The target was the ribosomal subunit interface protein from Ralstonia.

Target sequence: MVTHPVEVSFQDVPYSDAIQAAVSRFAARLDRLRCGITRCRAILTSGQATKRGPRCPFTAHIEVEIPGRRLVSDTVSDIDVHVALLGAFQDMVRAMQLAGPGG

Starting nanobody, numbered sequentially along the chain: EVQLVESGGGLVQAGGSLGLSCSASGLTFFLDLMGWYRQAPGKQREFVARIVFEDHKKYADTVKGRFTISRDNAKNTVYLQMNSLKPEDTAVYYCSSQWNRDTTYWGQGTLVTVSS

All structures, and all verdicts on whether an edit strengthened, weakened or preserved binding, were computed rather than measured.

The first candidate, F30→M in the binder's CDR1, was predicted to be harmless but no better. Phenylalanine had rested against target V93, whereas methionine lay against target R25, and binder W99 took up the contact with V93. One set of contacts seemed to have replaced another of similar worth, and the starting design remained the parent.

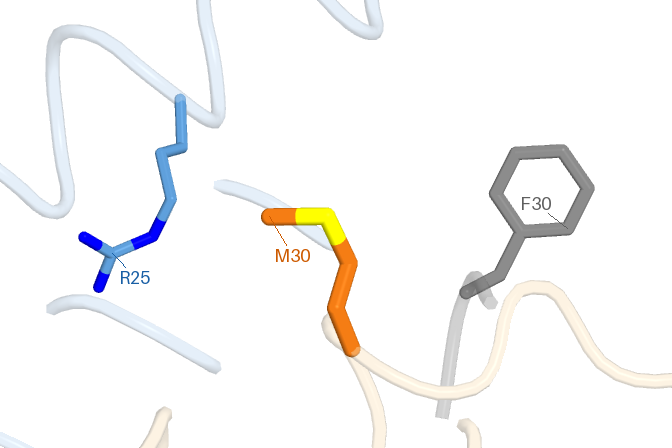
F30→M near target R25, with the old binder laid onto the new pose, the old side chain gray, the new one orange and target residues blue. Here and below, any dashes link polar atoms that lie close in one sampled model; the description keeps to bonds found in a majority of the models.

At the same position, F30→W gave a predicted gain. Tryptophan left target V93 for F26 and R29, where its broad ring probably suited both the aromatic side chain and the long arm of the arginine. Binder L31 also settled against target F26 and F89 and made a backbone hydrogen bond to Q90. These additions apparently outweighed the contacts that binder D32 and F53 lost with target L86 and F26, respectively. This candidate became the parent.

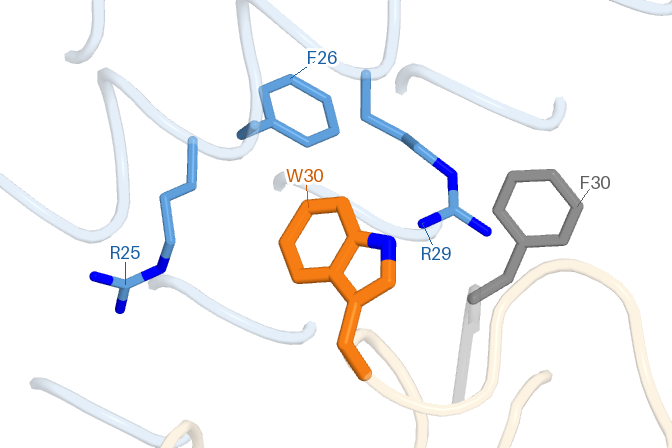
F30→W beside target R25, F26 and R29, with the old binder laid onto the new pose.

With L27→W, the modelled interface was essentially unchanged. Neither side chain made a lasting contact with the target, so the larger ring presumably had nothing to offer at this CDR1 position. The edit was dropped.

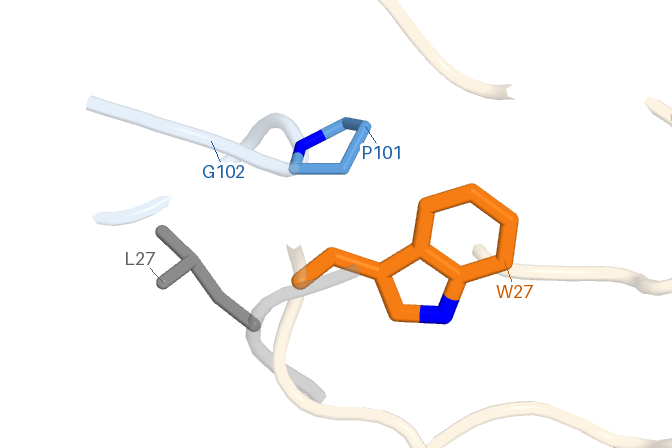
L27→W with target P101 and G102.

The CDR3 edit R101→Y was predicted to be neutral. Tyrosine kept arginine's contact with target V76 but gave up its salt bridges to D74 and D91, while binder L31 gained a contact with target V93. The salt bridges may have been worth little, as is common for charge pairs exposed to water. The parent kept R101.

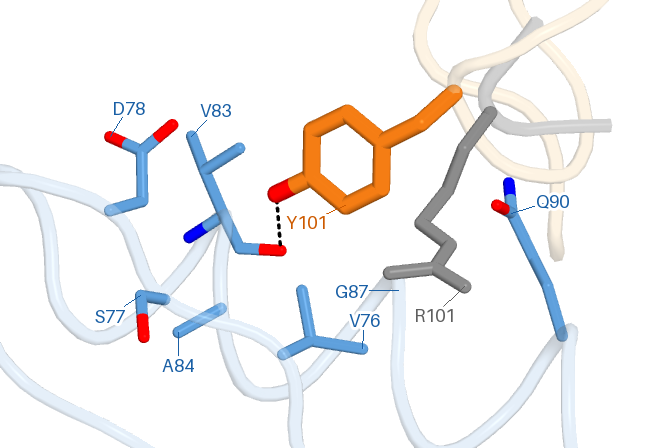
R101→Y among target V76, V83, G87 and Q90.

Together, L27→E + Q98→S were expected to hurt. Binder position 27 still had no stable partner, and serine preserved the backbone hydrogen bond from position 98 to target Q90. The differences lay elsewhere in CDR1: W30 moved from target F26 and R29 to V93, and binder L31 also lost target F26. That rearrangement may explain the loss, but neither edit could be blamed alone. Both were discarded.

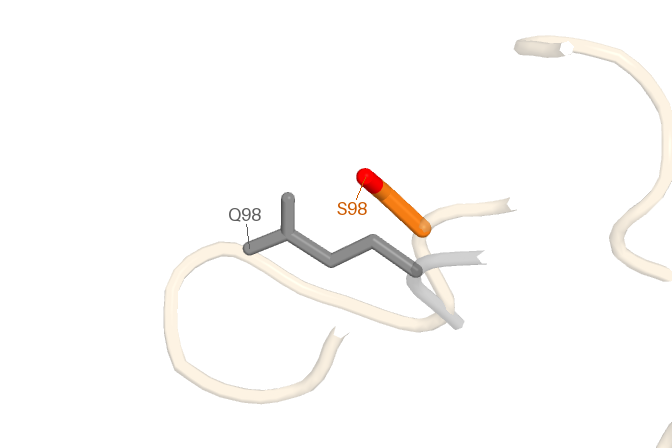
Q98→S, with no target residue near enough to be drawn.

L33→V brought a large predicted loss. Binder L33 had lain against target L86, and with valine the nanobody could no longer be placed reliably on the target. The shorter side chain may have failed to reach this hydrophobic patch, although there were no trustworthy new contacts to confirm it. Leucine stayed.

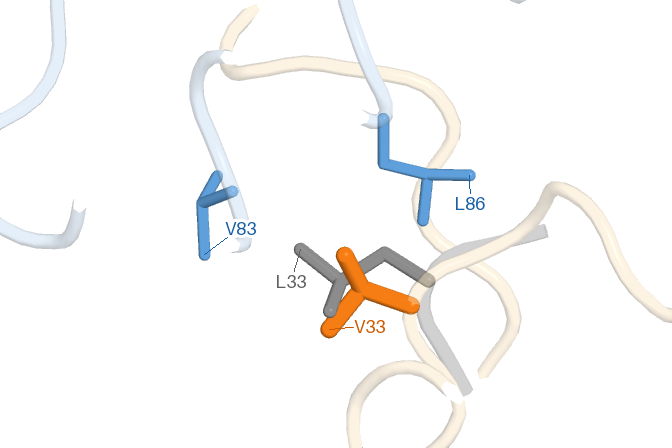
L33→V with target V83 and L86.

With R50→Y + N100→T, the modelled interface improved. In CDR2, arginine's salt bridge to target D80 gave way to a tyrosine hydrogen bond, and the ring also met target V83, pairing a polar contact with a hydrophobic one. In CDR3, asparagine had only grazed target Q90 and R94, whereas threonine made a backbone hydrogen bond to Q90, replacing one from binder W99. Binder L31 also reached target V93. The credit could not be divided between the edits, and both passed into the new parent.

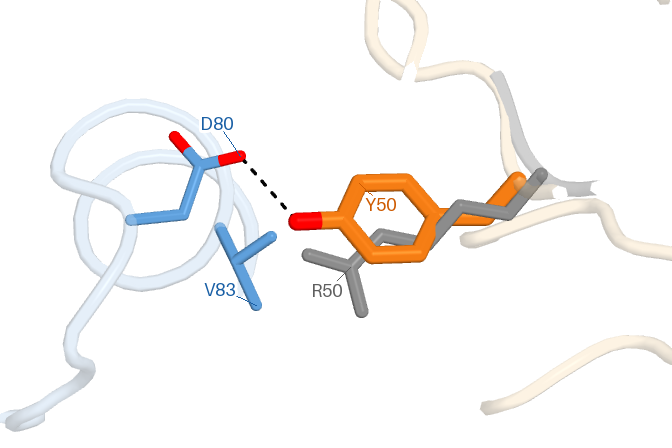
R50→Y beside target D80 and V83.

W30→E was predicted to be harmful. Glutamate formed a salt bridge with target R32 but abandoned tryptophan's packing against F26 and R29, and binder L31, L33 and F53 each lost hydrophobic contact as well. A charge pair seemed a poor exchange for that buried surface, so W30 was retained.

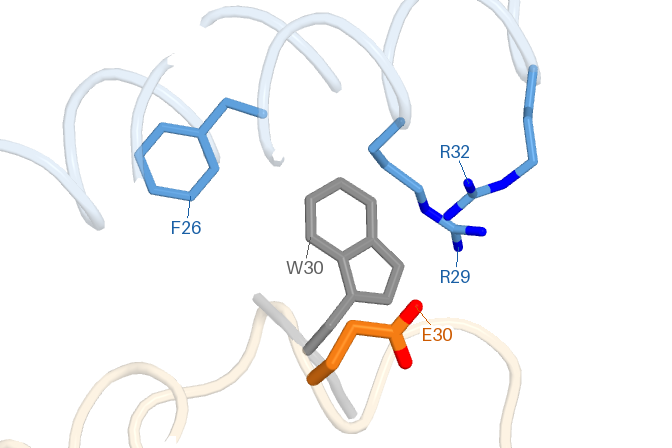
W30→E with target F26, R29 and R32.

The edit L31→I was expected to hurt. Leucine had nestled among target F26, F89 and V93 while making a backbone hydrogen bond to Q90; isoleucine held none of these contacts. Because the two are equal in size and similarly hydrophobic, shape was the likely cause: isoleucine branches next to the backbone and may not fit the same space. The parent was unchanged.

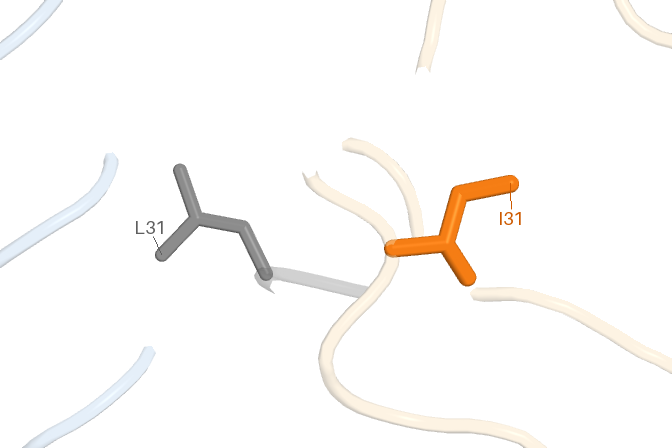
L31→I, with the old binder laid onto the new pose and no target residue near enough to be drawn.

After Y50→D, the modelled interface deteriorated sharply. Tyrosine had engaged target D80 and V83, but the aspartate candidate had no dependable binding position. A short acidic side chain would probably miss the valine and repel the target's aspartate, a conflict that neither arginine nor tyrosine posed. The edit was rejected.

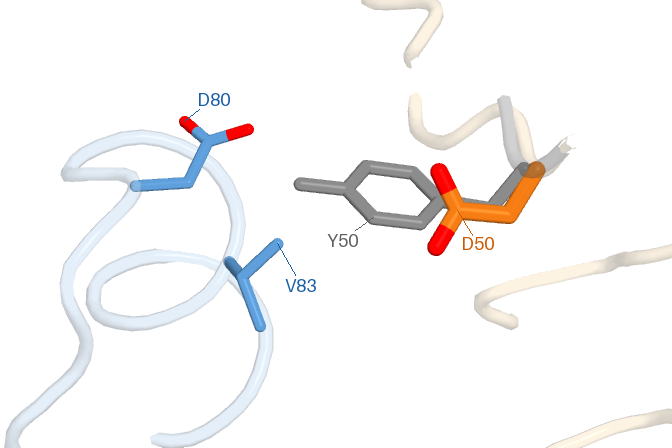
Y50→D near target D80 and V83, with the candidate laid onto the parent's pose.

E54→L, in CDR2, was predicted to be very harmful. The glutamate's salt bridge to target R25 vanished, and leucine found no lasting partner. The binder shifted, with its W30 and L31 both leaving target F26, and a new salt bridge from binder D32 to target R29 did not compensate. E54 appeared to help fix the binder's orientation, and it was kept.

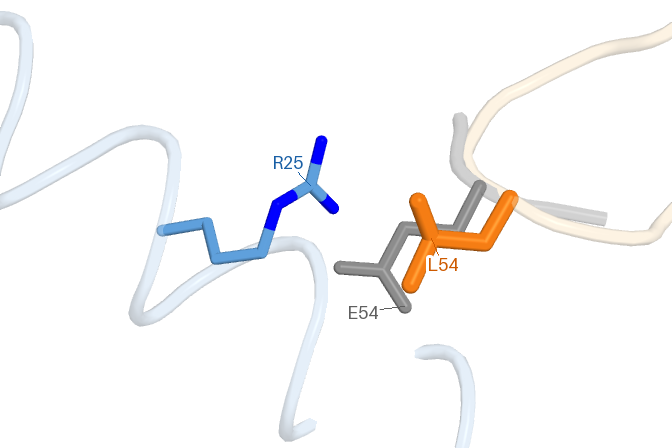
E54→L with target R25.

H56→S produced a large predicted loss. Histidine had both packed against and hydrogen-bonded to target D80 and H82; serine kept only the packing with H82. Again the binder shifted, and its W30 lost target F26 and R29. Serine, though polar, was probably too short to span the partners that the imidazole ring had joined. The parent retained H56.

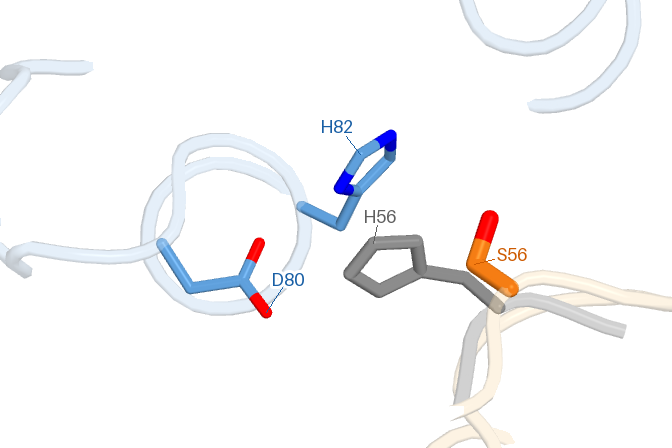
H56→S beside target D80 and H82.

The pair L33→F + F53→V was expected to hurt. Phenylalanine at binder position 33 touched target V83 and L86, just as leucine had. Binder F53, however, had spread across target A22, H82, L85, L86 and F89, whereas valine reached only F26 and H82. The binder moved, and its W30 and L31 lost target F26. Removal of the ring at position 53 was a plausible cause, but the added bulk at position 33 could have contributed. Neither edit was carried forward.

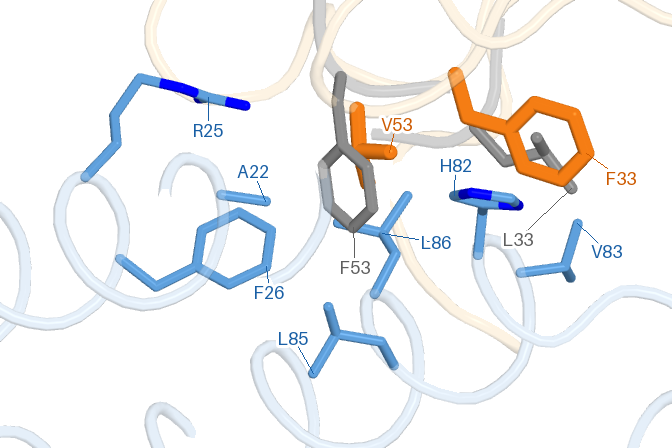
L33→F + F53→V among target A22, F26, H82, V83, L85 and L86.

D32→A, in CDR1, was predicted to be helpful. Aspartate had only brushed target L86 and Q90, and alanine only brushed L86. The contacts did not explain the gain, since none appeared and some were lost, including that of binder L31 with target F26. Possibly it helped to remove an unpaired charge beside a hydrophobic surface. This candidate became the parent.

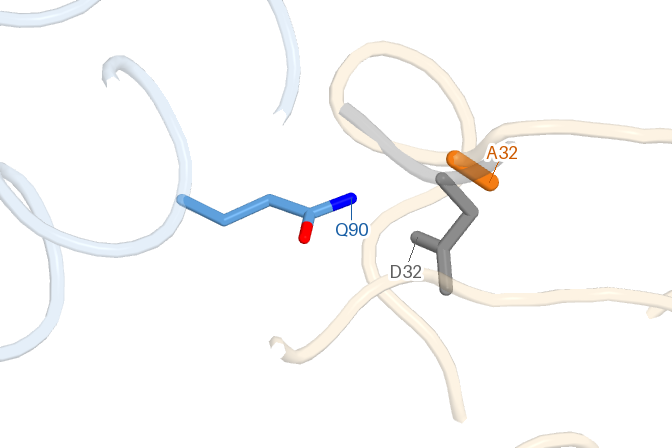
D32→A with target Q90.

With L31→G, the modelled interface deteriorated greatly. Glycine preserved the backbone hydrogen bond to target Q90 but lost leucine's packing against F89, Q90 and V93, and may also have loosened the loop. Taken with the isoleucine result, this suggested that the site needed both hydrophobic bulk and a particular shape. L31 stayed.

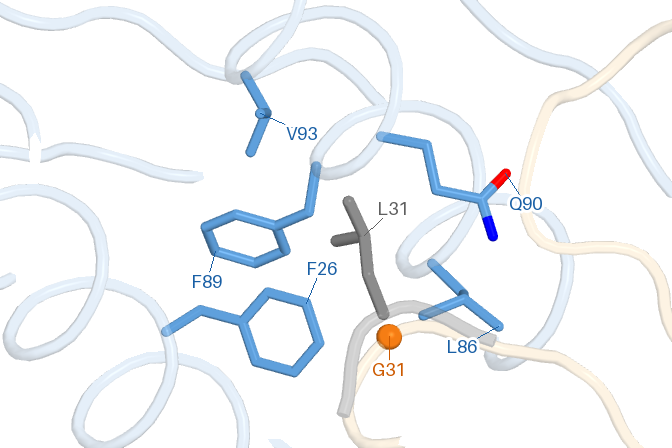
L31→G among target F26, L86, F89, Q90 and V93.

R101→N left predicted binding about where it was. In this parent, arginine lay against target V76 and G87, whereas asparagine merely skimmed R94. Binder T100 picked up the contact with target G87, and binder L33 regained target L86, perhaps offsetting the loss. As with tyrosine, the position seemed tolerant, and the edit was not adopted.

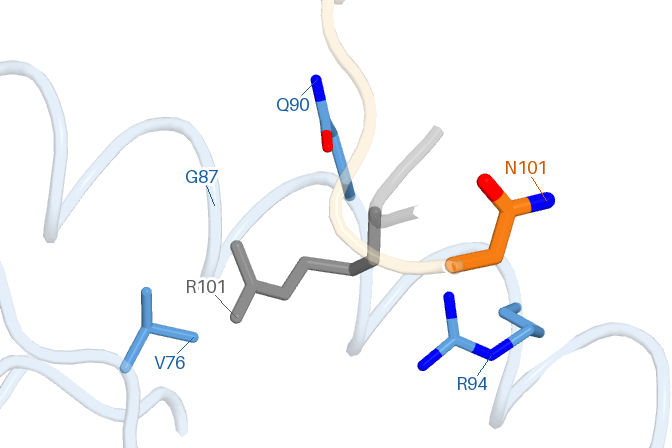
R101→N with target V76, G87, Q90 and R94.

The best design therefore carried F30→W + D32→A + R50→Y + N100→T, a large predicted gain over the starting nanobody, with a confidently modelled interface.

Final sequence: EVQLVESGGGLVQAGGSLGLSCSASGLTFWLALMGWYRQAPGKQREFVAYIVFEDHKKYADTVKGRFTISRDNAKNTVYLQMNSLKPEDTAVYYCSSQWTRDTTYWGQGTLVTVSS

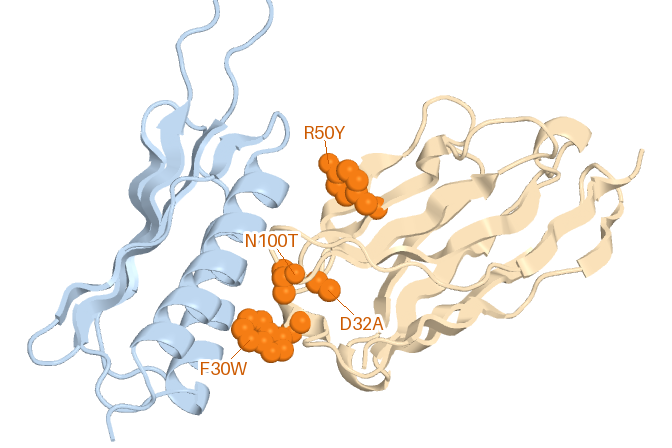
The whole final complex, with the target pale blue, the binder pale orange and side chains that differ from the start shown as orange spheres.

Overall, the predictions favored a binder that covered the target's helices with well-fitted hydrophobic side chains from CDR1 and CDR2. That meant a large aromatic at binder position 30 for target F26 and R29, leucine at 31 for target F89 and V93, and probably leucine at 33 and an aromatic ring at 53, near target L86. Polar anchors completed the site: an acid at binder position 54 for target R25, histidine at 56 for target D80 and H82, tyrosine at 50 for target D80 and V83, and backbone hydrogen bonds to target Q90. Alanine was preferred to aspartate at binder position 32, while 27 and 101 offered no gain among the residues tried. The predictions disfavored acids at binder positions 30 and 50, smaller or β-branched side chains at 31 and 33, removal of the charge at 54, and shortening of the side chain at 56.